User: Which surface does this nanobody cover on its target, the MmcQ-like protein from Jiulongibacter sediminis?

Target sequence: MMTFDEIRTFCLSLENVIEKPHFDRTAFRSKRIFLTHIPETYHINVKLTPKDQDLFSLPNKSVIYPVTNKWGLQGWTTIEFNQLDDETLIQIIETAYQIAST

Starting nanobody: QVQLQESGGGLVQAGGSLRLSCAASGRTSDISAMAWFRQTPGKEREFVAAIIWRNGIPLYADSVKGRLTISRGNAKNTVSLQMNVLKPDDTAVYYCAALARYRGRWHRYWGQGTQVTVSS

The predicted pose of the binder on its target:
């Protein structure tokens, strides 16, 4: 299980990623924002394609699920990172990063 | 593979200072970040500080800002944690960690830990 500080370290270790304030949360951006976090929560939102969102959410929809409303339809996905194994979490974040960097 | 060896732990009085060091060996060219974590018995490990290898930017937990400084060491593939104004609450086993990419996959490596004990 990763903490948010570990997630932040991983994101900032990726090429061309910056952390910046974004409304009520912090955001990580390469060409586009791919991950957001509201302080002191145990979930992140990541931007995936709708296909990857479906794929990653299949095993457990209570841990990985679309954001409510049109943002979820566009691929924004909530991850309960305190309930997910480290390898899967890193894979999903890297996928979002790659999507945002093209 | 990356191997990590911590050093510099020990017993120190409250208000004192201590410097931890961690040396990485093996496949070190793929390291993207190195970090310090700490753990007290019966609790989950706690993030302390990290340094991004590419640009040297440090990250700190809020609980240690202003007192602890992470830096790359003078020796190749080494990080240090300078610990100042130590408090009894800083008593823990301190673990060095490295984040590295190998054959398209990310891996986290851990040292064996070094004990830091702060007496009042």
């Amino acid at each position: 299980m990763m903490t948010f500080d570990e997630i932040r370290t991983f994101c900032l270790s990726l090429e061309n990623v910056i952390e910046k304030p974004h409304f009520d949360r912090t955001a990580f951006r390469s060409k586009r924002i791919f991950l957001t976090h509201i302080p002191e929560t145990y979930h992140i939102n990541v931007k995936l394609t709708p296909k990857d969102q479906d794929l990653f959410s299949l095993p457990n929809k209570s841990v990985i699920y679309p954001v409510t409303n049109k943002w979820g339809l566009q691929g924004w996905t909530t991850i309960e990172f305190n309930q997910l194994d480290d390898e899967t979490l890193i894979q999903i974040i890297e996928t979002a990063y790659q999507i945002a960097s093209t | 593979q990356v191997q990590l060896q911590e050093s510099g732990g020990g017993l120190v009085q409250a208000g004192g200072s201590l410097r931890l060091s961690c040396a990485a060996s093996g496949r070190t060219s793929d390291i993207s970040a190195m970090a310090w974590f700490r753990q007290t018995p019966g609790k989950e490990r706690e993030f302390v500080a990290a340094i991004i290898w590419r640009n040297g930017i440090p990250l700190y937990a809020d609980s240690v800002k202003g007192r602890l400084t992470i830096s790359r060491g003078n020796a190749k593939n080494t990080v240090s944690l300078q610990m100042n104004v130590l408090k009894p609450d800083d008593t823990a086993v301190y673990y060095c960690a490295a984040l590295a990419r190998y054959r398209g996959r990310w891996h986290r490596y851990w040292g064996q830990g070094t004990q830091v004990t702060v007496s009042s």

Expert: It covers the target's N-terminal helix, around E6, T9, F10, L12 and S13, the loop that follows, and a second helix bearing D86, I90 and E94. CDR2, CDR3 and part of the framework make the main contacts. Numbering is sequential along each chain. All structures and binding effects here are computed, and only experiments could confirm them.

User: Each round mutates the incumbent, the best nanobody so far. What does S32G+R54F+L99A do?

Expert: S32 in CDR1 grazes target S13, R54 in CDR2 hydrogen-bonds to the backbone of target L12, S13 and L14, and L99 in CDR3 rests against target F10. The variant scores far below the starting design, with no reliable binding geometry. Losing hydrogen-bond donors and hydrophobic bulk together may be responsible.

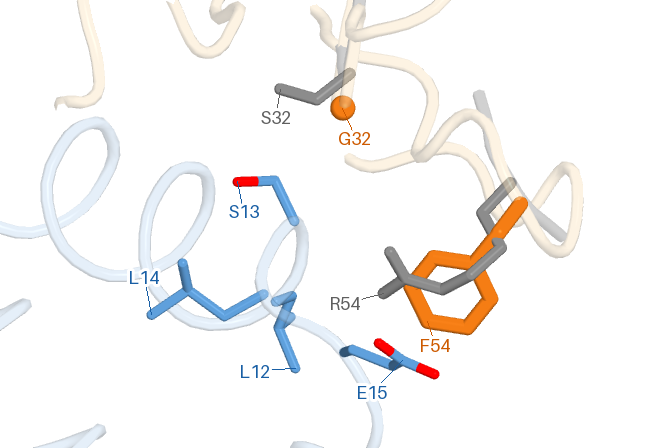
R54F and S32G near target L12, S13, L14 and E15, with old side chains gray, new ones orange and target residues blue. The close-ups each come from a single predicted structure, whose polar contacts are dashed; only those that persist from model to model count as bonds in the text.

User: And L99F+W106Y+R108K, all in CDR3?

Expert: L99 touches target F10. W106 lies against F10, L14 and I90 and hydrogen-bonds to E94, while R108 forms salt bridges with E6 and D86. This set is predicted to boost binding greatly and becomes the incumbent. F99 spreads across target M2, E6, T9 and F10, Y106 contacts F10, L14 and E94, and K108 keeps the salt bridges. Binder S32 gains a hydrogen bond to S13, though R101 loses its salt bridge to E94. The phenyl ring plausibly fills the space between the helices better, but its contribution is not isolated.

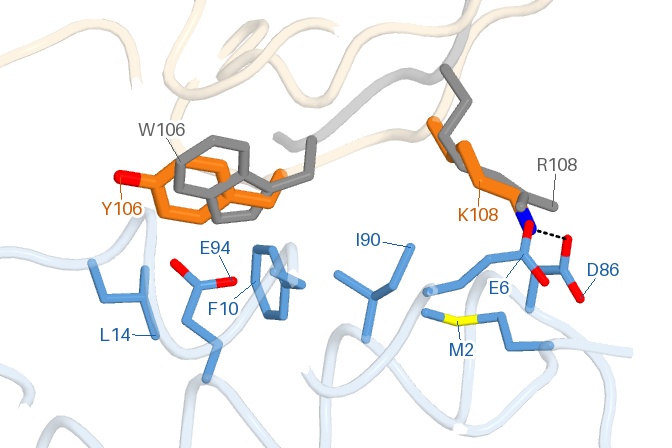
W106Y and R108K with target E6, F10, L14, D86 and E94.

User: What about S32A+R54K+R103D?

Expert: S32 hydrogen-bonds to target S13, R54 binds the backbone from L12 to L14 and touches E15, and R103 in CDR3 has no lasting partner. The predicted effect is strongly negative, and the complex cannot be modelled with confidence. The lost hydroxyl or a new acid facing an acidic target could be to blame.

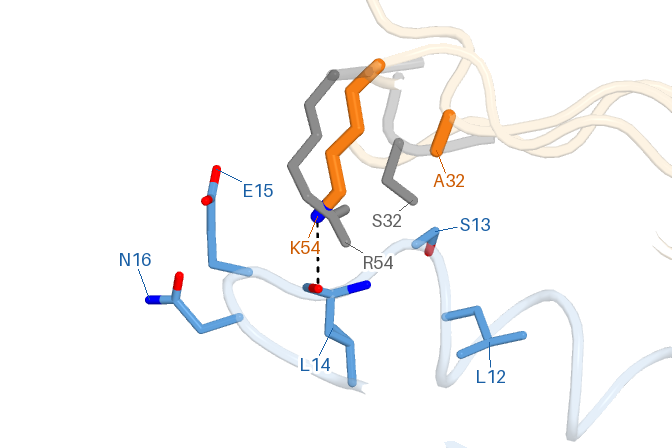
R54K and S32A beside target L12 through N16.

User: How does A33W+F99Y+Y106H fare?

Expert: A33 in CDR1 skims target T9 and S13, F99 covers M2, E6, T9 and F10, and Y106 meets F10, L14 and E94. The variant is expected to be a much weaker binder. W33 presses against E6 and T9, Y99 hydrogen-bonds to E6, and H106 touches I90. Neither of those CDR3 residues now covers F10, suggesting that the hydrophobic center is disrupted.

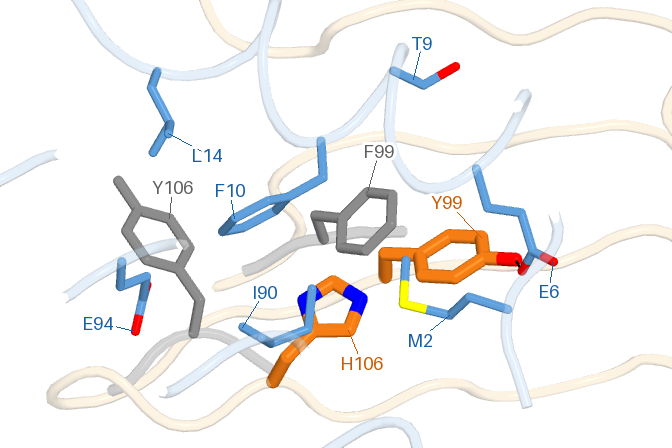
Y106H and F99Y around target E6, F10, L14 and I90.

User: What happens with S29A+I52T+F99I?

Expert: S29 in CDR1 makes no regular contact, I52 in CDR2 leans on target L12 and S13, and F99 spans M2, E6, T9 and F10. This scores below the incumbent. T52 keeps its neighbors, but I99 reaches only F10, and hydrogen bonds from binder S32 and R54 are lost. New polar contacts from binder R101 and R105 apparently cannot make up for that.

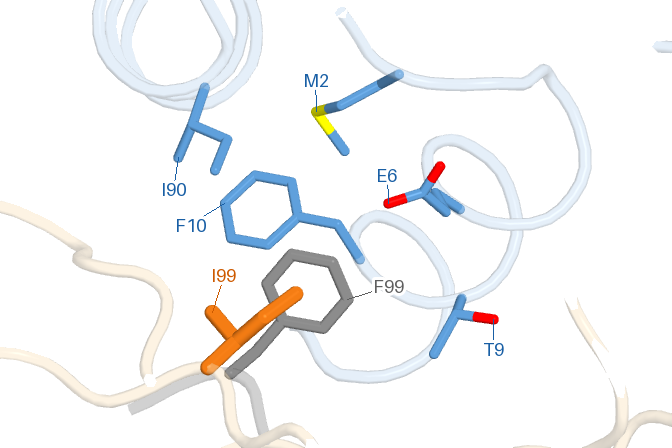
F99I among target M2, E6, T9, F10 and I90.

User: And S32F+Y106G+K108S?

Expert: S32 bonds to target S13, Y106 lies over F10, L14 and E94, and K108 pairs with E6 and D86. The mutations are predicted to diminish binding sharply, and no trustworthy pose emerges. A hydroxyl, an aromatic ring and a positive charge all go, and any of them could matter.

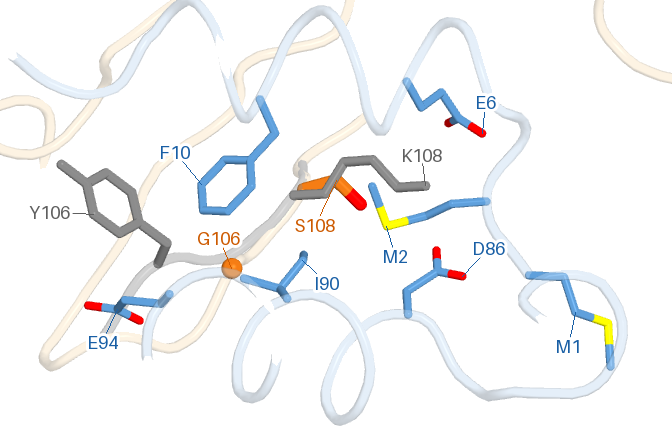
Y106G and K108S, overlaid on the incumbent's pose, near target E6, F10, D86 and E94.

User: What does R54K+G56D+R101K do?

Expert: R54 binds the target backbone from L12 to L14, while G56 in CDR2 and R101 in CDR3 lack stable contacts. The variant is predicted to bind better and takes over as incumbent. K54 hydrogen-bonds to the backbone of L12 and L14, D56 stays clear, and K101 just brushes E94. Lysine's amine suits the free carbonyls at a helix end, so R54K alone probably does not explain the earlier S32A+R54K+R103D result. The contacts leave the gain itself unexplained.

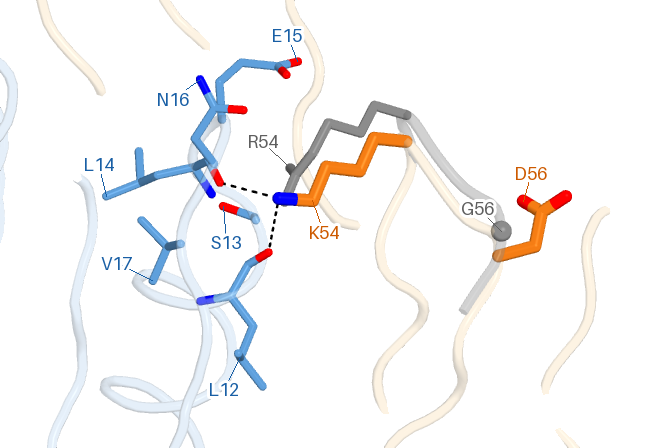
R54K and G56D beside target L12 through V17.

User: How about I52V+K54G+L59I in CDR2?

Expert: I52 contacts target T9, L12 and S13, K54 bonds to the L12 and L14 backbone, and L59 sits against T9 and L12. Here the predicted effect is negative. V52 loses T9, I59 loses L12, and G54 has no side chain to offer. CDR2 probably grips the helix more loosely.

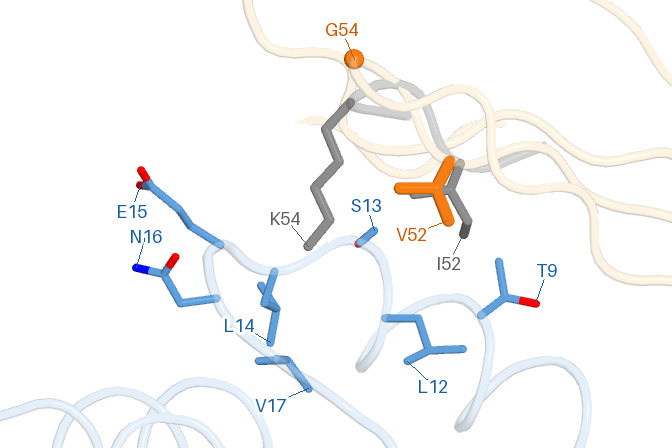
I52V and K54G near target T9, L12, S13 and L14.

User: And S32A+F99I+R105E?

Expert: S32 bonds to target S13, F99 now touches M2, T9, F10 and I90, and R105 in CDR3 forms a salt bridge with E94. The variant is expected to be a weaker binder. A32 only grazes S13, I99 retains just F10, and E105 disengages, perhaps repelled by E94. Binder Y106 also loses a backbone hydrogen bond to E94, so the cost may be spread across the interface.

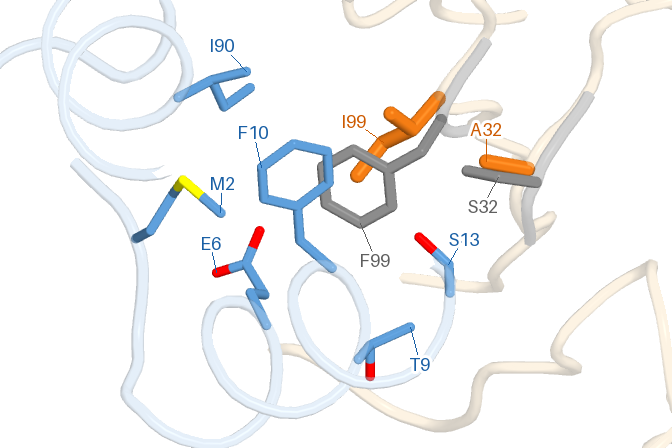
F99I and S32A with target M2, T9, F10, S13 and I90.

User: What of S32H+K54Y+F99Y?

Expert: S32 bonds to target S13, K54 to the L12 and L14 backbone, and F99 nestles among M2, T9, F10 and I90. This combination scores well below the incumbent. H32 hardly meets S13, and Y54 shifts to E15 and the N16 backbone. Y99 bonds to the E6 backbone but loses I90. Binder A50 and L59 both leave T9, hinting that the larger side chains displace CDR2.

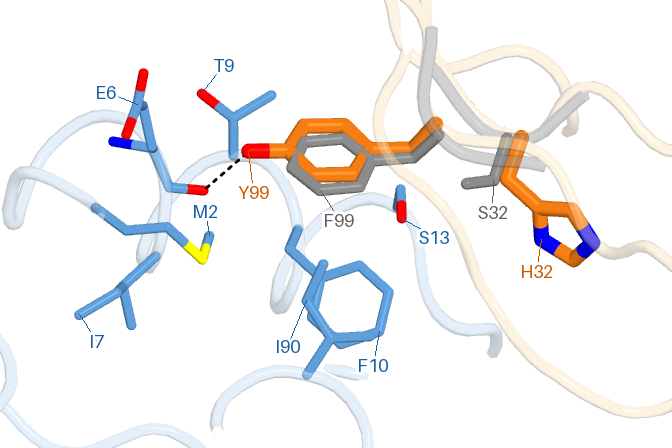
F99Y and S32H with target M2, E6, T9, F10 and S13.

User: What happens with D30G+N55D+I57Q?

Expert: D30 in CDR1 and N55 and I57 in CDR2 all lack persistent target contacts. The variant scores above the incumbent and replaces it. Q57 lightly touches target L12, while G30 and D55 stay out of contact. The interface offers no clear explanation, though altered loop shape is possible.

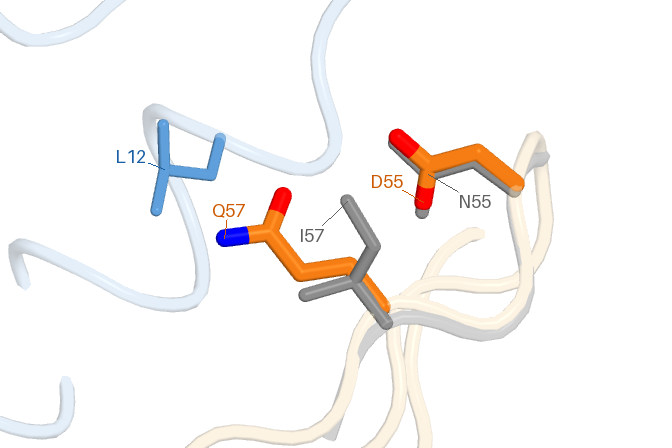
I57Q and N55D near target L12.

User: And F99L+K101R+Y106W, which restores starting residues?

Expert: F99 contacts target M2, T9, F10 and I90, K101 brushes E94, and Y106 meets F10, L14 and E94, with a backbone hydrogen bond to the last. The reversion is predicted to bind worse. R101 forms a salt bridge with E94, and W106 bonds to E94 and covers F10, L14 and I90, but L99 touches only F10. Broad coverage from position 99 seems worth more than that salt bridge.

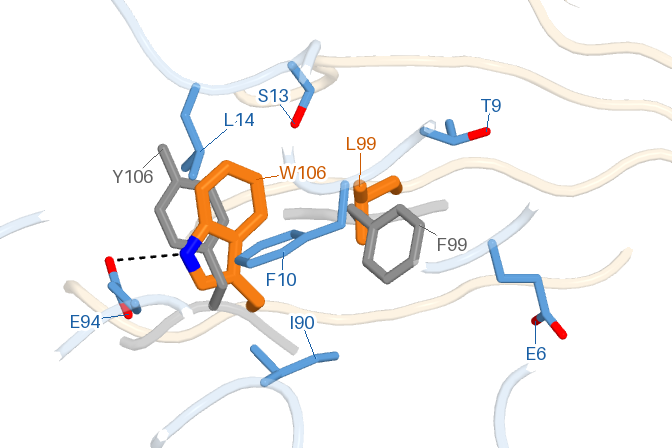
Y106W and F99L with target F10, L14, I90 and E94.

User: How does I52Q+F99L+H107Y do?

Expert: I52 rests on target T9, L12 and S13, F99 links M2, T9, F10 and I90, and H107 in CDR3 skims E87 and I90. The set is predicted to diminish binding substantially. Q52 keeps L12 and bonds to the S13 backbone, L99 holds only T9 and F10, and Y107 finds no partner. Binder L59 also leaves T9, so thinner hydrophobic packing is a likely cause.

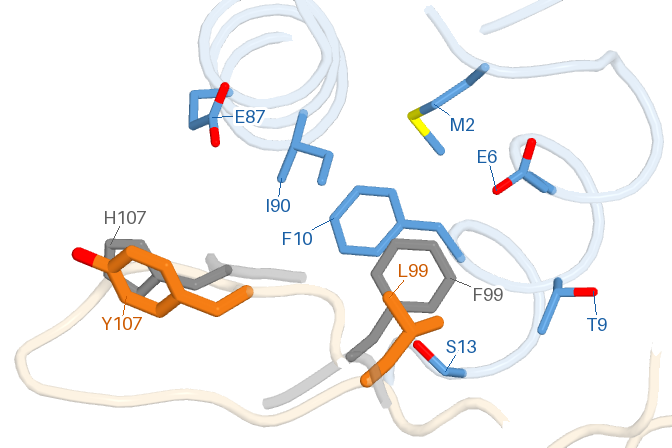
F99L and H107Y with target T9, F10, E87 and I90.

User: What about A50N+Q57L+F99R?

Expert: A50 in CDR2 sits against target T9, Q57 grazes L12, and F99 contacts M2, T9, F10 and I90. The variant scores far below the incumbent. N50 hydrogen-bonds to T9, L57 makes no firm contact, and R99 forms salt bridges with E6 and D86, keeping I90 but abandoning F10. Binder S32 loses its bond to S13, and K54 its bond to L12. Added charge pairs appear to be a poor substitute for a snug nonpolar fit.

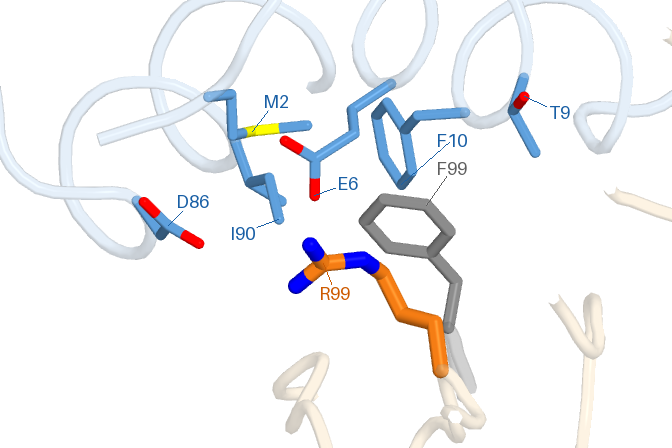
F99R among target E6, F10, D86 and I90.

User: And I52T+F99L+K108H?

Expert: I52 touches target T9, L12 and S13, F99 covers M2, T9, F10 and I90, and K108 pairs with E6 and D86. This design is predicted to bind much worse, with no dependable placement on the target. Shrinking hydrophobic side chains while trading lysine for a mostly neutral histidine may weaken several anchors at once.

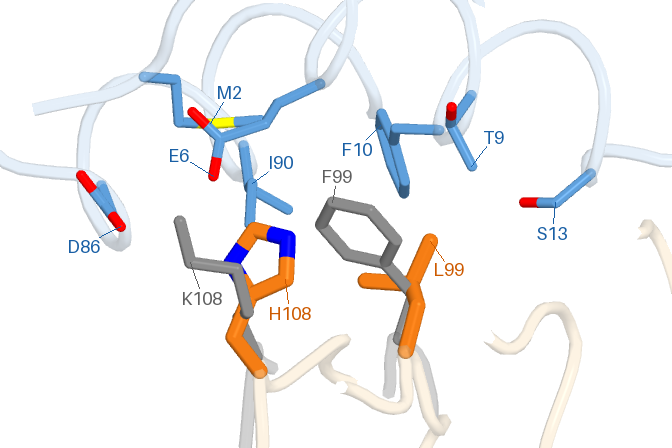
F99L and K108H near target E6, F10, D86 and I90.

User: What does A50P+Q57E+F99H do?

Expert: A50 meets target T9, Q57 lies at the edge of L12, and F99 sits among M2, T9, F10 and I90. The predicted effect is heavily negative, and the pose is too uncertain to interpret. Proline could distort the strand leading into the CDR2 loop, and histidine is more polar than the ring it replaces.

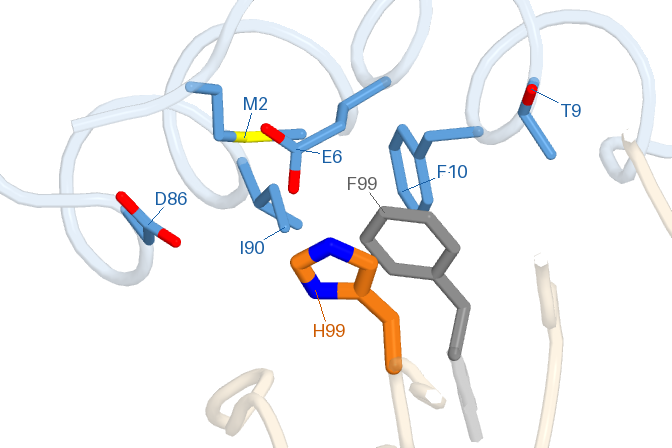
F99H near target M2, T9, F10 and I90.

User: How about K54F+R105H+K108H?

Expert: K54 bonds to the target's L12 and L14 backbone, R105 only brushes Q91 and E94, and K108 pairs with E6 and D86. The variant is expected to be a weaker binder. F54 leans on S13, and H105 skims E94. H108 contacts M2, E6 and I90 and hydrogen-bonds to D86, while framework R45 forms a salt bridge with E6. Binder A50, I52 and L59 all lose T9, suggesting a shift that loosens CDR2.

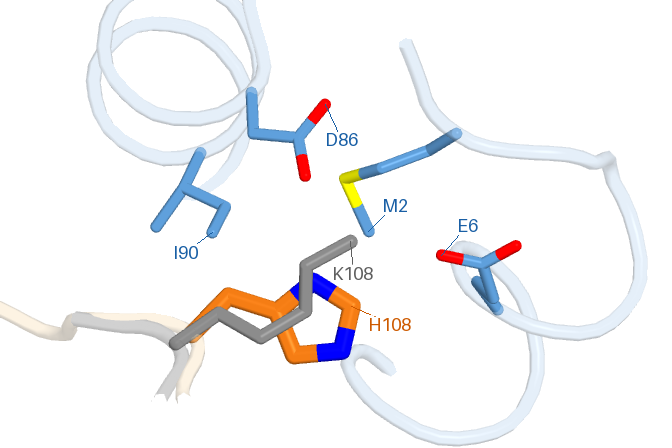
K108H with target M2, E6, D86 and I90.

User: Which design is best overall?

Expert: The one that accumulates L99F+W106Y+R108K, R54K+G56D+R101K and D30G+N55D+I57Q. It has a confidently modelled interface and is predicted to bind far better than the starting nanobody.

Final sequence: QVQLQESGGGLVQAGGSLRLSCAASGRTSGISAMAWFRQTPGKEREFVAAIIWKDDQPLYADSVKGRLTISRGNAKNTVSLQMNVLKPDDTAVYYCAAFAKYRGRYHKYWGQGTQVTVSS

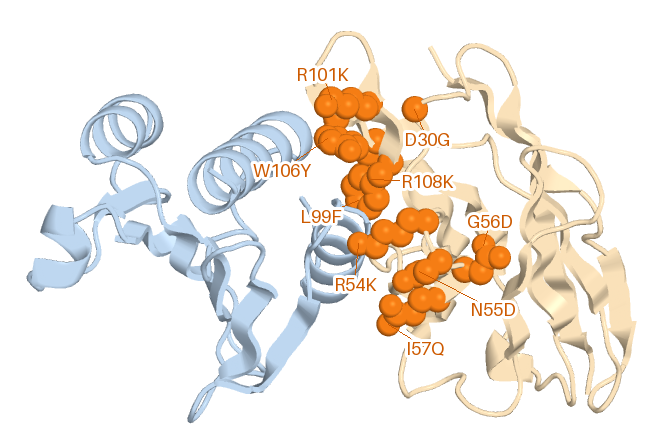
The final complex, with the target pale blue, the binder pale orange and side chains that differ from the start as orange spheres.

User: So what does this target want from a binder?

Expert: The predictions favor an aromatic center with polar anchors around it, although mutations always come in groups, so individual preferences are inferences. Binder F99 spans target M2, T9, F10 and I90, and Y106 covers F10, L14 and E94. Small A50 and aliphatic I52 and L59 line the first helix around T9 and L12, while framework F37 and F47 rest against E6 and D5.

At the edges, they favor a small hydroxyl at binder position 32 for target S13, a lysine donor at 54 for the L12 and L14 backbone, and a positive charge at 108 for E6 and D86.

They disfavor sets that make position 99 smaller or more polar, shrink 106, replace S32 or I52, or remove the charge at 54 or 108. New salt bridges do not appear to repay the loss of packing around target F10 and T9.